Designing an antibody Fv against GK0640

The target is the UPF0342 protein GK0640 from Geobacillus kaustophilus.

Target sequence: MSEPLHALAKQLEQAIRASEPFQQLKRAYEDVRRDETAYRMFANVRDIQLQLHEKQMRGAAILPDEIEQAQKAMALAQQNEKLARLMALEQQMSMTIAEVQQIAMKPLEELHRSFMEGR

Starting Fv, with its heavy (H:) and light (L:) chains each numbered sequentially: VH: QVQLVQSGAEVKKPGASVKVSCKASGYTIATYAMNWMRQAPGQGLEWMGWIFKVVDIIKYADKFQGRVTFTLDTSISTAYMELSRLRSDDTAVYYCARNSLGSNALEYWGQGTLVTVSS VL: DVVMTQSPLSLPVTLGQPASISCRSSQSLLDSKGNSFLHWYLQKPGQSPQLLIYKVSNRVSGVPDRFSGSGSGTDFTLKISRVEAEDVGVYYCMQNLYSPYTFGQGTKLEIK

Structure prediction before any mutation:
């Protein structure tokens, strides 16, 4: 069972890489890398994201001041057209991945529903 | 003018899943944290967690970890909360709310979505 | 979890009279800069909650100045100087310094 699922997962990876949404996202990253101002703003956003993610992983509280700092940095980044486009494309890709995950989870959800209804 | 408009009431059987939508207008949905709360009939408010997509941070309250998923679709300015393996004690009104700058308080609320879980 | 305790839980008031609601947290809500992360909400009958006051004493735009908040650390008070009919509903205090964010049990204000 794990061998056939692994093969299908590899095919899914290849389909994602070839997809138009992924190619658009790749080009959006390249556009940001070539623009020094956009790149610096992206790097600042990335650093804040990494710092907050690290706090969350070790169980430390994310403080209101840290949320405010992140919100201000994001608001400024949204004014940059290349970053706004990159963020929009990342959101679209994130939704595609969530849909795939939901499809994969469906048999387990149906099994659990069946079990609960049989009680 | 900031508005949050939620999807309509749902009736579900135990073991099913529910996906509540929260459509935002008057701001860019990904640049603020979207919080989810619920309120069981005749009871107080319970925080379920939040999503802050531009920094890629999602926090689920421990009680809901493993059963709840938050997502955003920025192309249609909509947040989603999906709760799986429903039980009768999940019967509640579910709210989305956007945070405020500085205080992180819950400044704008959706109208609420009644989810009834019954056999 | 930070426990938020409100008193009274039921508050009948005569129109035009003052009202006072207490909220106490099981832990200090002060951050390192001296701000307390305590907020007040009103849930009017049949409506979703609305933010009235953030960080103890700051009124949201459009909230009448008859509402005022005070306190620090663990003990907080919401006051209404002259209760009006539109003030009827359930009042919640809420903290967001510690995860999970927690609400008080609510105080139901009603006109006698």
């Amino acid at each position: 069972m794990s061998e056939p699922l692994h093969a299908l997962a590899k095919q899914l990876e290849q389909a994602i890489r070839a997809s138009e949404p992924f190619q658009q996202l790749k080009r959006a990253y390249e556009d940001v890398r070539r623009d020094e101002t956009a790149y610096r703003m992206f790097a600042n956003v990335r650093d804040i994201q990494l710092q907050l993610h690290e706090k969350q992983m070790r169980g430390a509280a994310i403080l209101p001041d840290e949320i405010e700092q992140a919100q201000k940095a994001m608001a400024l980044a949204q004014q940059n057209e290349k970053l706004a486009r990159l963020m929009a494309l990342e959101q679209q890709m994130s939704m595609t991945i969530a849909e795939v995950q939901q499809i994969a989870m469906k048999p387990l959800e149906e099994l659990h529903r069946s079990f609960m209804e049989g009680r | 003018q900031v508005q949050l408009v939620q999807s309509g009431a749902e009736v579900k059987k135990p073991g099913a899943s529910v996906k509540v939508s929260c459509k935002a207008s008057g701001y860019t949905i990904a640049t603020y944290a979207m919080n989810w709360m619920r309120q069981a009939p005749g009871q107080g408010l319970e925080w379920m967690g939040w999503i802050f997509k531009v920094v890629d941070i999602i926090k689920y309250a421990d009680k809901f970890q493993g059963r709840v998923t938050f997502t955003l679709d920025t192309s249609i300015s909509t947040a989603y909360m999906e709760l799986s393996r429903l039980r009768s004690d999940d019967t509640a009104v579910y709210y989305c709310a956007r945070n405020s700058l500085g205080s992180n308080a819950l400044e704008y609320w959706g109208q609420g979505t009644l989810v009834t879980v019954s056999s | 979890d930070v426990v938020m305790t409100q008193s009274p839980l039921s508050l009948p008031v005569t129109l035009g009279q003052p009202a006072s609601i207490s909220c106490r947290s099981s832990q200090s809500l002060l951050d390192s800069k001296g701000n307390s992360f305590l907020h007040w909400y009103l849930q009017k009958p049949g409506q979703s909650p609305q933010l009235l006051i953030y960080k103890v004493s700051n009124r949201v735009s459009g909230v009448p100045d008859r509402f005022s908040g005070s306190g620090s650390g663990t003990d907080f008070t919401l006051k209404i100087s002259r209760v009006e009919a539109e003030d009827v509903g359930v009042y919640y205090c809420m903290q967001n310094l510690y995860s999970p964010y927690t609400f008080g049990q609510g105080t139901k204000l009603e006109i006698k």

All structures and binding outcomes described here are computational predictions rather than measurements.

1. The first replacement is H:p.Phe52Gln, in CDR-H2, where the phenylalanine rests against target Ala70 and Gln71. Predicted affinity decreases, and the starting design remains the parent, the best design so far on which each round builds. The glutamine cannot be placed with confidence. A flexible, polar side chain may be a poor substitute for a nonpolar one against this stretch of helix.

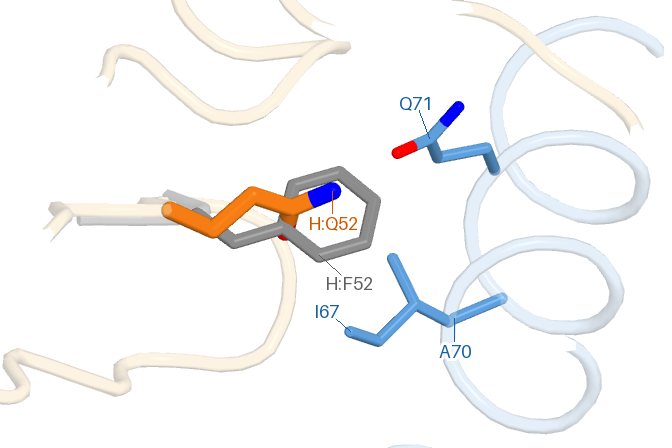
H:p.Phe52Gln beside target Ile67, Ala70 and Gln71, with the old side chain in gray, the new one in orange and target residues in blue. Here and below, any dashes link polar atoms that lie close in one sampled model; only those that persist from model to model count as bonds in the text.

2. H:p.Phe52Leu exchanges the same ring, next to target Ala70 and Gln71, for a smaller aliphatic group. Predicted affinity increases, making this the new parent. Leucine touches Gln71 but not Ala70, and H:Asn104 loses touch with target Ile67. Lost contacts do not explain a gain, though leucine may fit more comfortably while keeping the position nonpolar.

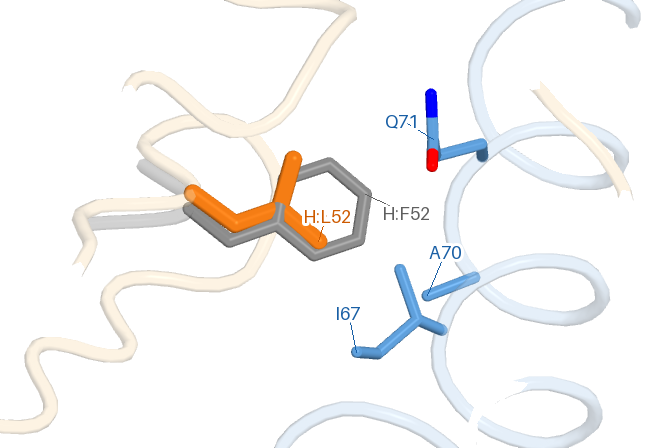
H:p.Phe52Leu with target Ile67, Ala70 and Gln71.

3. Farther along CDR-H2, H:p.Ile57Leu moves the branch point of a side chain that lies against target Leu52 and His53. Predicted affinity is about the same, so the parent stays. Leucine keeps both neighbors and adds target Gln56, while H:Trp50 and H:Leu52 lose packing. The gains and losses may cancel.

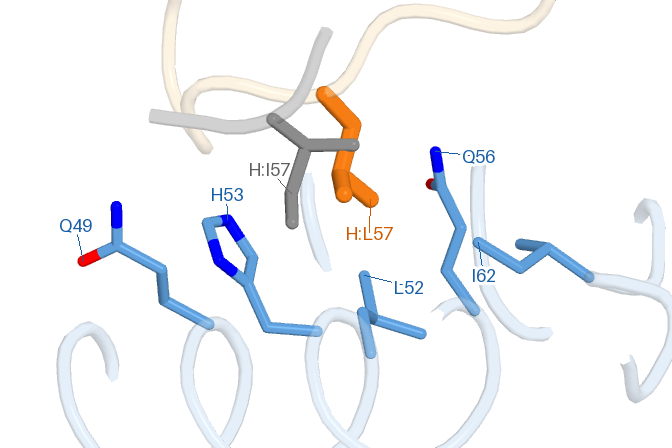
H:p.Ile57Leu among target Gln49, Leu52, His53, Gln56 and Ile62.

4. H:p.Leu52Phe/H:p.Asn104Ala restores the ring where leucine meets target Gln71 and trims a CDR-H3 asparagine that touches target Pro64. The pair leaves predicted affinity essentially unchanged and is not kept. Phenylalanine reaches target Ile67, Ala70 and Gln71, and alanine still meets Pro64, but H:Asn99 loses its hydrogen bond to Gln71. Since leucine beat phenylalanine earlier, alanine may be offsetting a cost, although it is not tested alone.

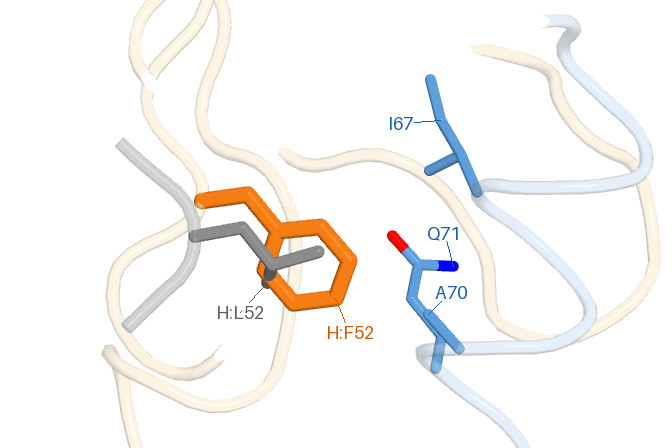
H:p.Leu52Phe with target Ile67, Ala70 and Gln71.

5. In CDR-L1, L:p.Phe37Tyr adds a hydroxyl to a ring that sits against target Pro64. Predicted affinity holds steady, and the parent keeps phenylalanine. Tyrosine preserves the proline contact and forms a hydrogen bond to target Asp65. That bond may do little more than repay the cost of taking both polar groups away from water.

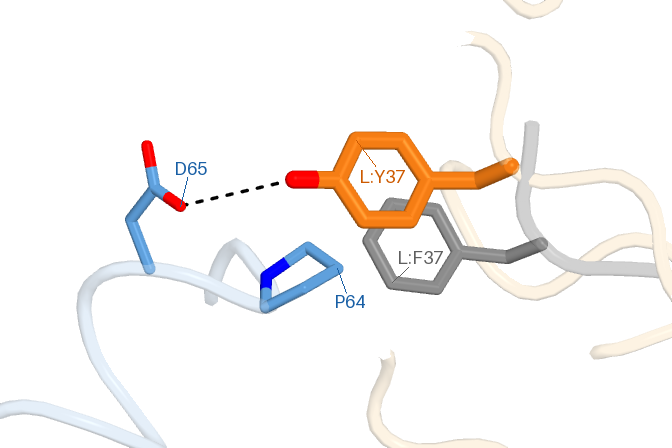
L:p.Phe37Tyr beside target Pro64 and Asp65.

6. H:p.Asp56Ser/H:p.Asn104Ile changes a CDR-H2 aspartate that grazes target Gln49, along with the asparagine on target Pro64. A slight increase in predicted affinity carries both replacements forward. Serine makes no consistent target contact, whereas isoleucine spreads across target Pro64, Ile67 and Glu68. Broader nonpolar packing is a plausible reason, but its effect cannot be separated from the removal of the aspartate's charge.

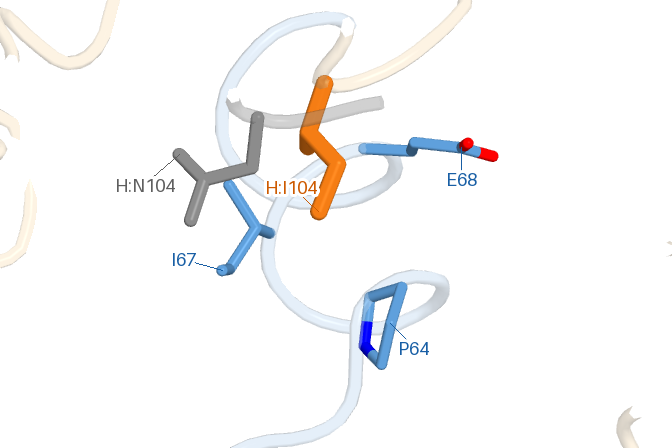
H:p.Asn104Ile with target Pro64, Ile67 and Glu68.

7. H:p.Ala33Met lengthens a CDR-H1 residue whose backbone hydrogen-bonds to target Gln71. Here predicted affinity decreases, and alanine stays. Methionine retains that bond and reaches target Ile67, but the backbone of H:Ser100 loses its own bond to Gln71. The extra bulk may disturb the way the heavy-chain loops gather around this glutamine.

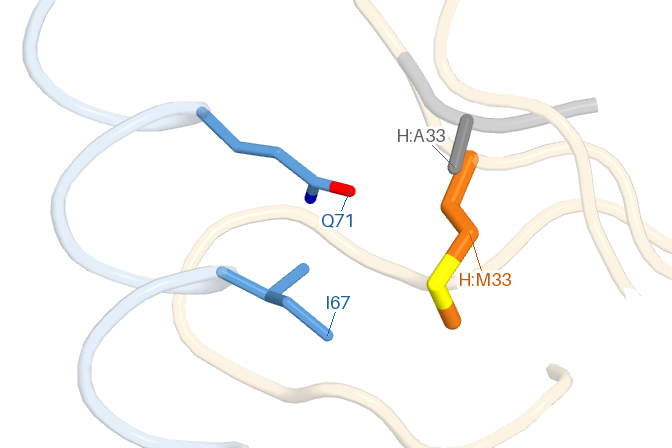
H:p.Ala33Met near target Ile67 and Gln71.

8. Also in CDR-H1, H:p.Thr28Asn replaces a threonine that leans on target Gln78. Predicted affinity increases, and asparagine joins the parent. The packing contact becomes a hydrogen bond to Gln78, with no contact changes elsewhere. Side-chain amides can both donate and accept hydrogen bonds, so a well-placed polar pairing is the likely source of the gain.

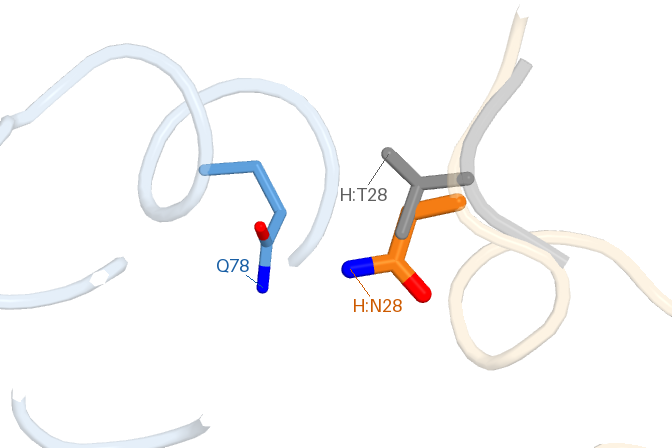
H:p.Thr28Asn beside target Gln78.

9. L:p.Asn96Ile puts a nonpolar side chain in CDR-L3, where asparagine only brushes target Pro64. With a slight decrease in predicted affinity, the replacement is dropped. Isoleucine does settle against the proline, but H:Ile104 loses its contact there, and H:Asn28 trades its hydrogen bond to target Gln78 for simple packing. The new contact seems to come at the expense of existing ones.

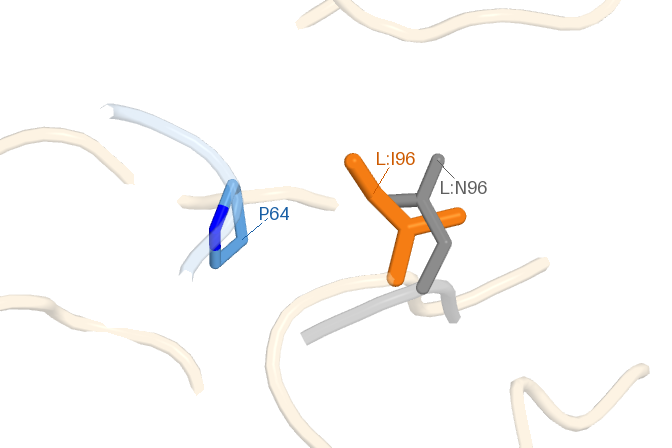
L:p.Asn96Ile next to target Pro64.

10. H:p.Val54Tyr enlarges a CDR-H2 residue that touches target Met74 and bonds through its backbone to target Gln49. Predicted affinity increases slightly, and this design becomes the parent. Tyrosine keeps those interactions, lies against target Gln49, Met87 and Gln91, and hydrogen-bonds to target Glu90. An aromatic ring with a polar tip probably suits this mix of methionines and polar residues. H:Leu101 loses its hold on target Gln71, which may limit the benefit.

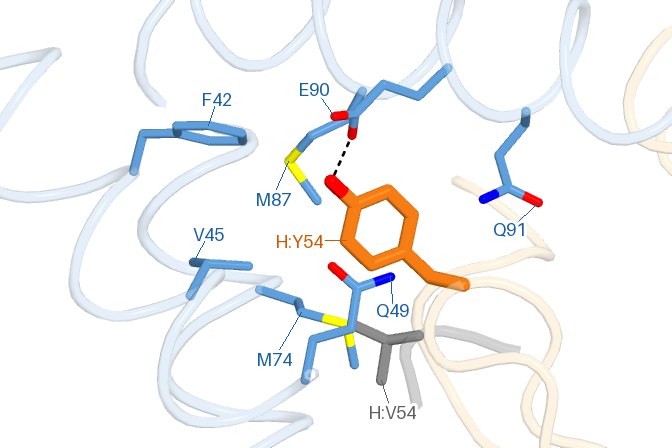
H:p.Val54Tyr among target Phe42, Val45, Gln49, Met74, Met87, Glu90 and Gln91.

11. In CDR-L2, L:p.Lys55Tyr replaces a lysine that forms a salt bridge with target Glu68. The result is a decrease in predicted affinity, so lysine is retained. Tyrosine finds no lasting partner on the target, and several heavy-chain contacts shift. The simplest reading is that the charge pair matters and a neutral ring cannot stand in for it.

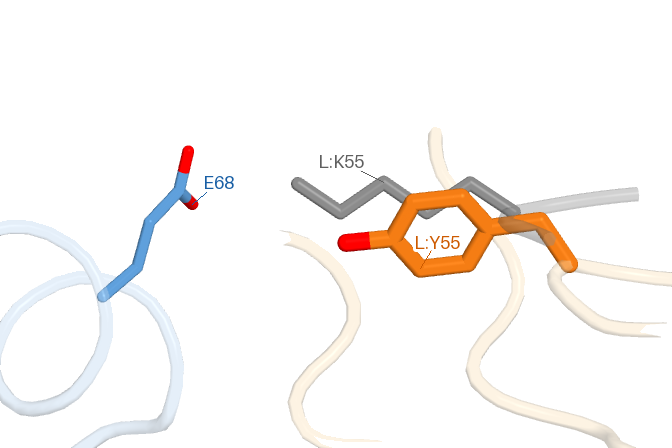
L:p.Lys55Tyr with target Glu68.

12. H:p.Lys53Glu/H:p.Leu101Phe reverses a CDR-H2 charge that is just within reach of target Gln91 and enlarges a CDR-H3 residue resting on target Lys72. Predicted affinity hardly moves, and neither replacement is kept. Glutamate has no stable target contact, while phenylalanine covers target Lys72 and Ala75. Losses elsewhere, including the contact between H:Tyr54 and Gln91, may balance the added packing.

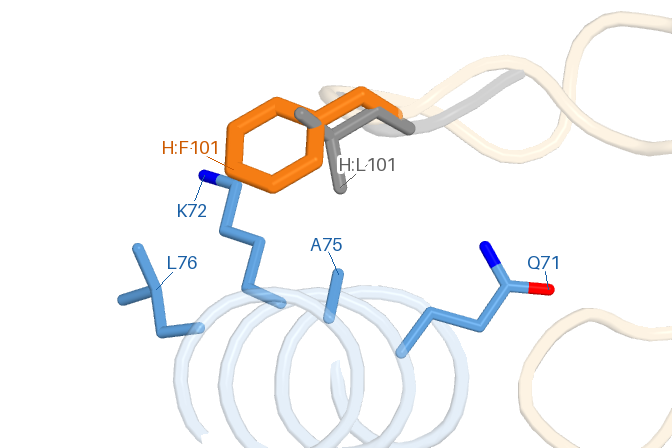
H:p.Leu101Phe with target Gln71, Lys72, Ala75 and Leu76.

13. H:p.Leu101His swaps the same leucine, on target Lys72, for a polar ring. There is no appreciable change in predicted affinity, and the parent stands. Histidine also touches Lys72, suggesting that this position tolerates varied chemistry. Meanwhile H:Tyr54 switches its hydrogen bond from target Glu90 to Gln78, so its exact partner may not be critical.

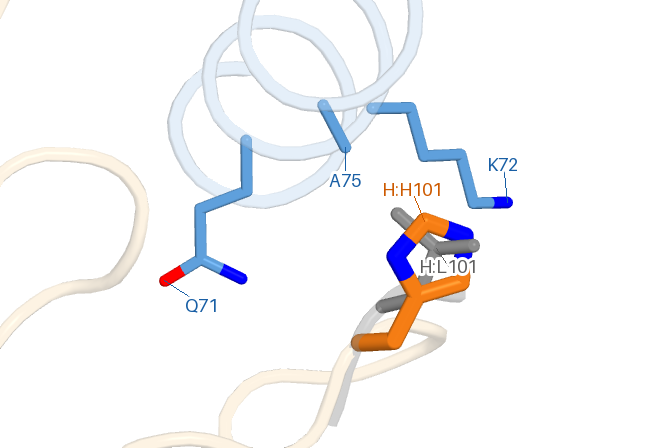
H:p.Leu101His beside target Gln71, Lys72 and Ala75.

14. This round tests H:p.Leu101Phe alone, again replacing the leucine that meets target Lys72. Predicted affinity stays level, and leucine remains. The ring spans target Lys72, Ala75 and Leu76, but H:Ile57 parts from target Ile62 and H:Asp73 from target Met95. Covering more of this helix apparently brings no net benefit. Comparison with round 12 suggests that the charge reversal at H:Lys53 also has little effect.

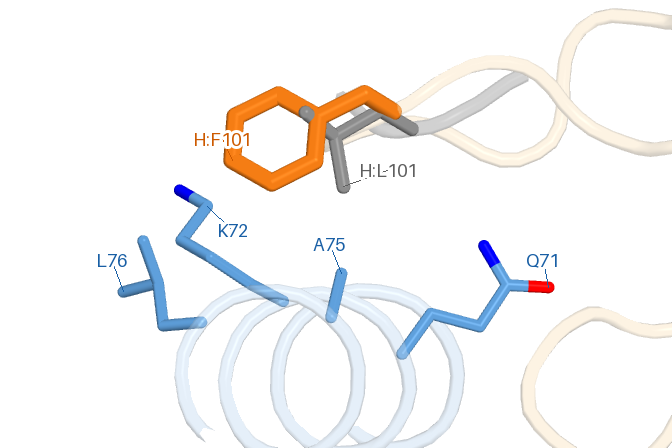
H:p.Leu101Phe near target Gln71, Lys72, Ala75 and Leu76.

15. H:p.Asn28Gln/H:p.Ile104Lys lengthens the amide that hydrogen-bonds to target Gln78 and puts a charge where isoleucine covers target Pro64 and Ile67. Predicted affinity decreases, and the pair is discarded. Glutamine only skims Gln78. Lysine keeps Pro64 and forms salt bridges with target Asp65 and Glu68, but gives up Ile67, and H:Tyr54 loses its backbone bond to target Gln49. The new charge pairs seem unable to repay these losses, though neither replacement can be blamed individually.

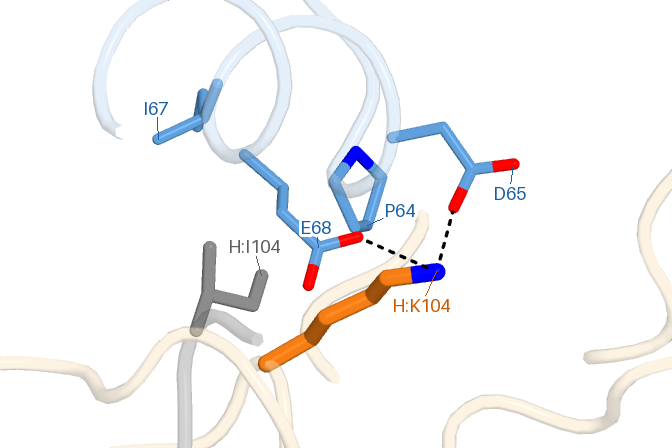
H:p.Ile104Lys among target Pro64, Asp65, Ile67 and Glu68.

16. L:p.Asn96Phe places an aromatic ring at the CDR-L3 position that makes glancing contact with target Pro64. Predicted affinity is much as before, leaving the parent in place. Despite its size, phenylalanine scarcely reaches the proline either, so it probably adds little buried surface at the interface.

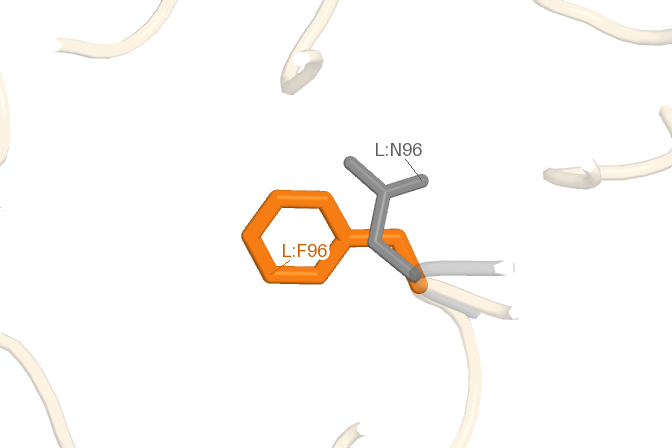
Close-up of H:-paired light-chain replacement L:p.Asn96Phe, with no target residue near enough to be drawn.

The best design is the parent from round 10, which carries H:p.Thr28Asn/H:p.Phe52Leu/H:p.Val54Tyr/H:p.Asp56Ser/H:p.Asn104Ile. Its predicted affinity is far higher than that of the starting design, and its interface is modelled with moderate confidence.

Final sequence: VH: QVQLVQSGAEVKKPGASVKVSCKASGYNIATYAMNWMRQAPGQGLEWMGWILKYVSIIKYADKFQGRVTFTLDTSISTAYMELSRLRSDDTAVYYCARNSLGSIALEYWGQGTLVTVSS VL: DVVMTQSPLSLPVTLGQPASISCRSSQSLLDSKGNSFLHWYLQKPGQSPQLLIYKVSNRVSGVPDRFSGSGSGTDFTLKISRVEAEDVGVYYCMQNLYSPYTFGQGTKLEIK

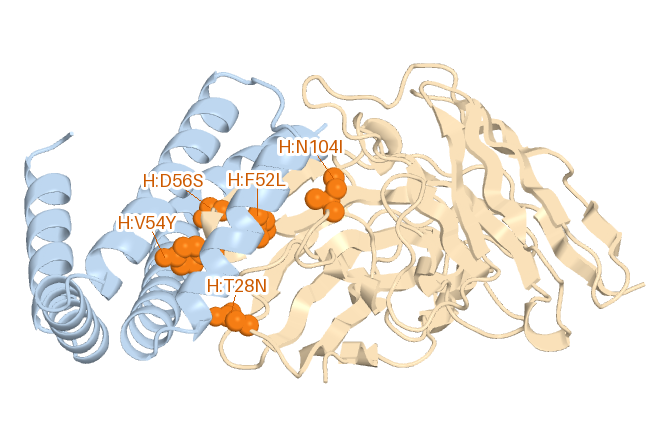
The whole final complex, with the target in pale blue, the binder in pale orange and the side chains that differ from the start as orange spheres.

Against this target, the predictions favor well-fitted nonpolar side chains supported by specific polar contacts. In CDR-H2, they prefer leucine at H:52 to phenylalanine or glutamine, and slightly prefer tyrosine to valine at H:54, facing target Met74, Met87 and Glu90. H:Val55 and H:Ile57 cover target Leu52. The patch at target Pro64 and Ile67 is met by H:Trp50, L:Phe37, L:Leu97 and H:Ile104, although the case for that isoleucine rests on paired replacements.

On the polar side, the predictions favor a short amide at H:28 for target Gln78 and a positive charge at L:55 for target Glu68, while L:Lys33 pairs with target Asp65. Target Gln71 is held by H:Asn99 and the backbones of H:Ala33 and H:Ser100, an arrangement that seems to suit a small residue at H:33.

The changes to avoid, by these predictions, are a polar side chain at H:52, extra bulk at H:33 and loss of the lysine at L:55. Rings at H:101 and nonpolar residues at L:96 bring no predicted gain, and any added contact has to be weighed against those it displaces.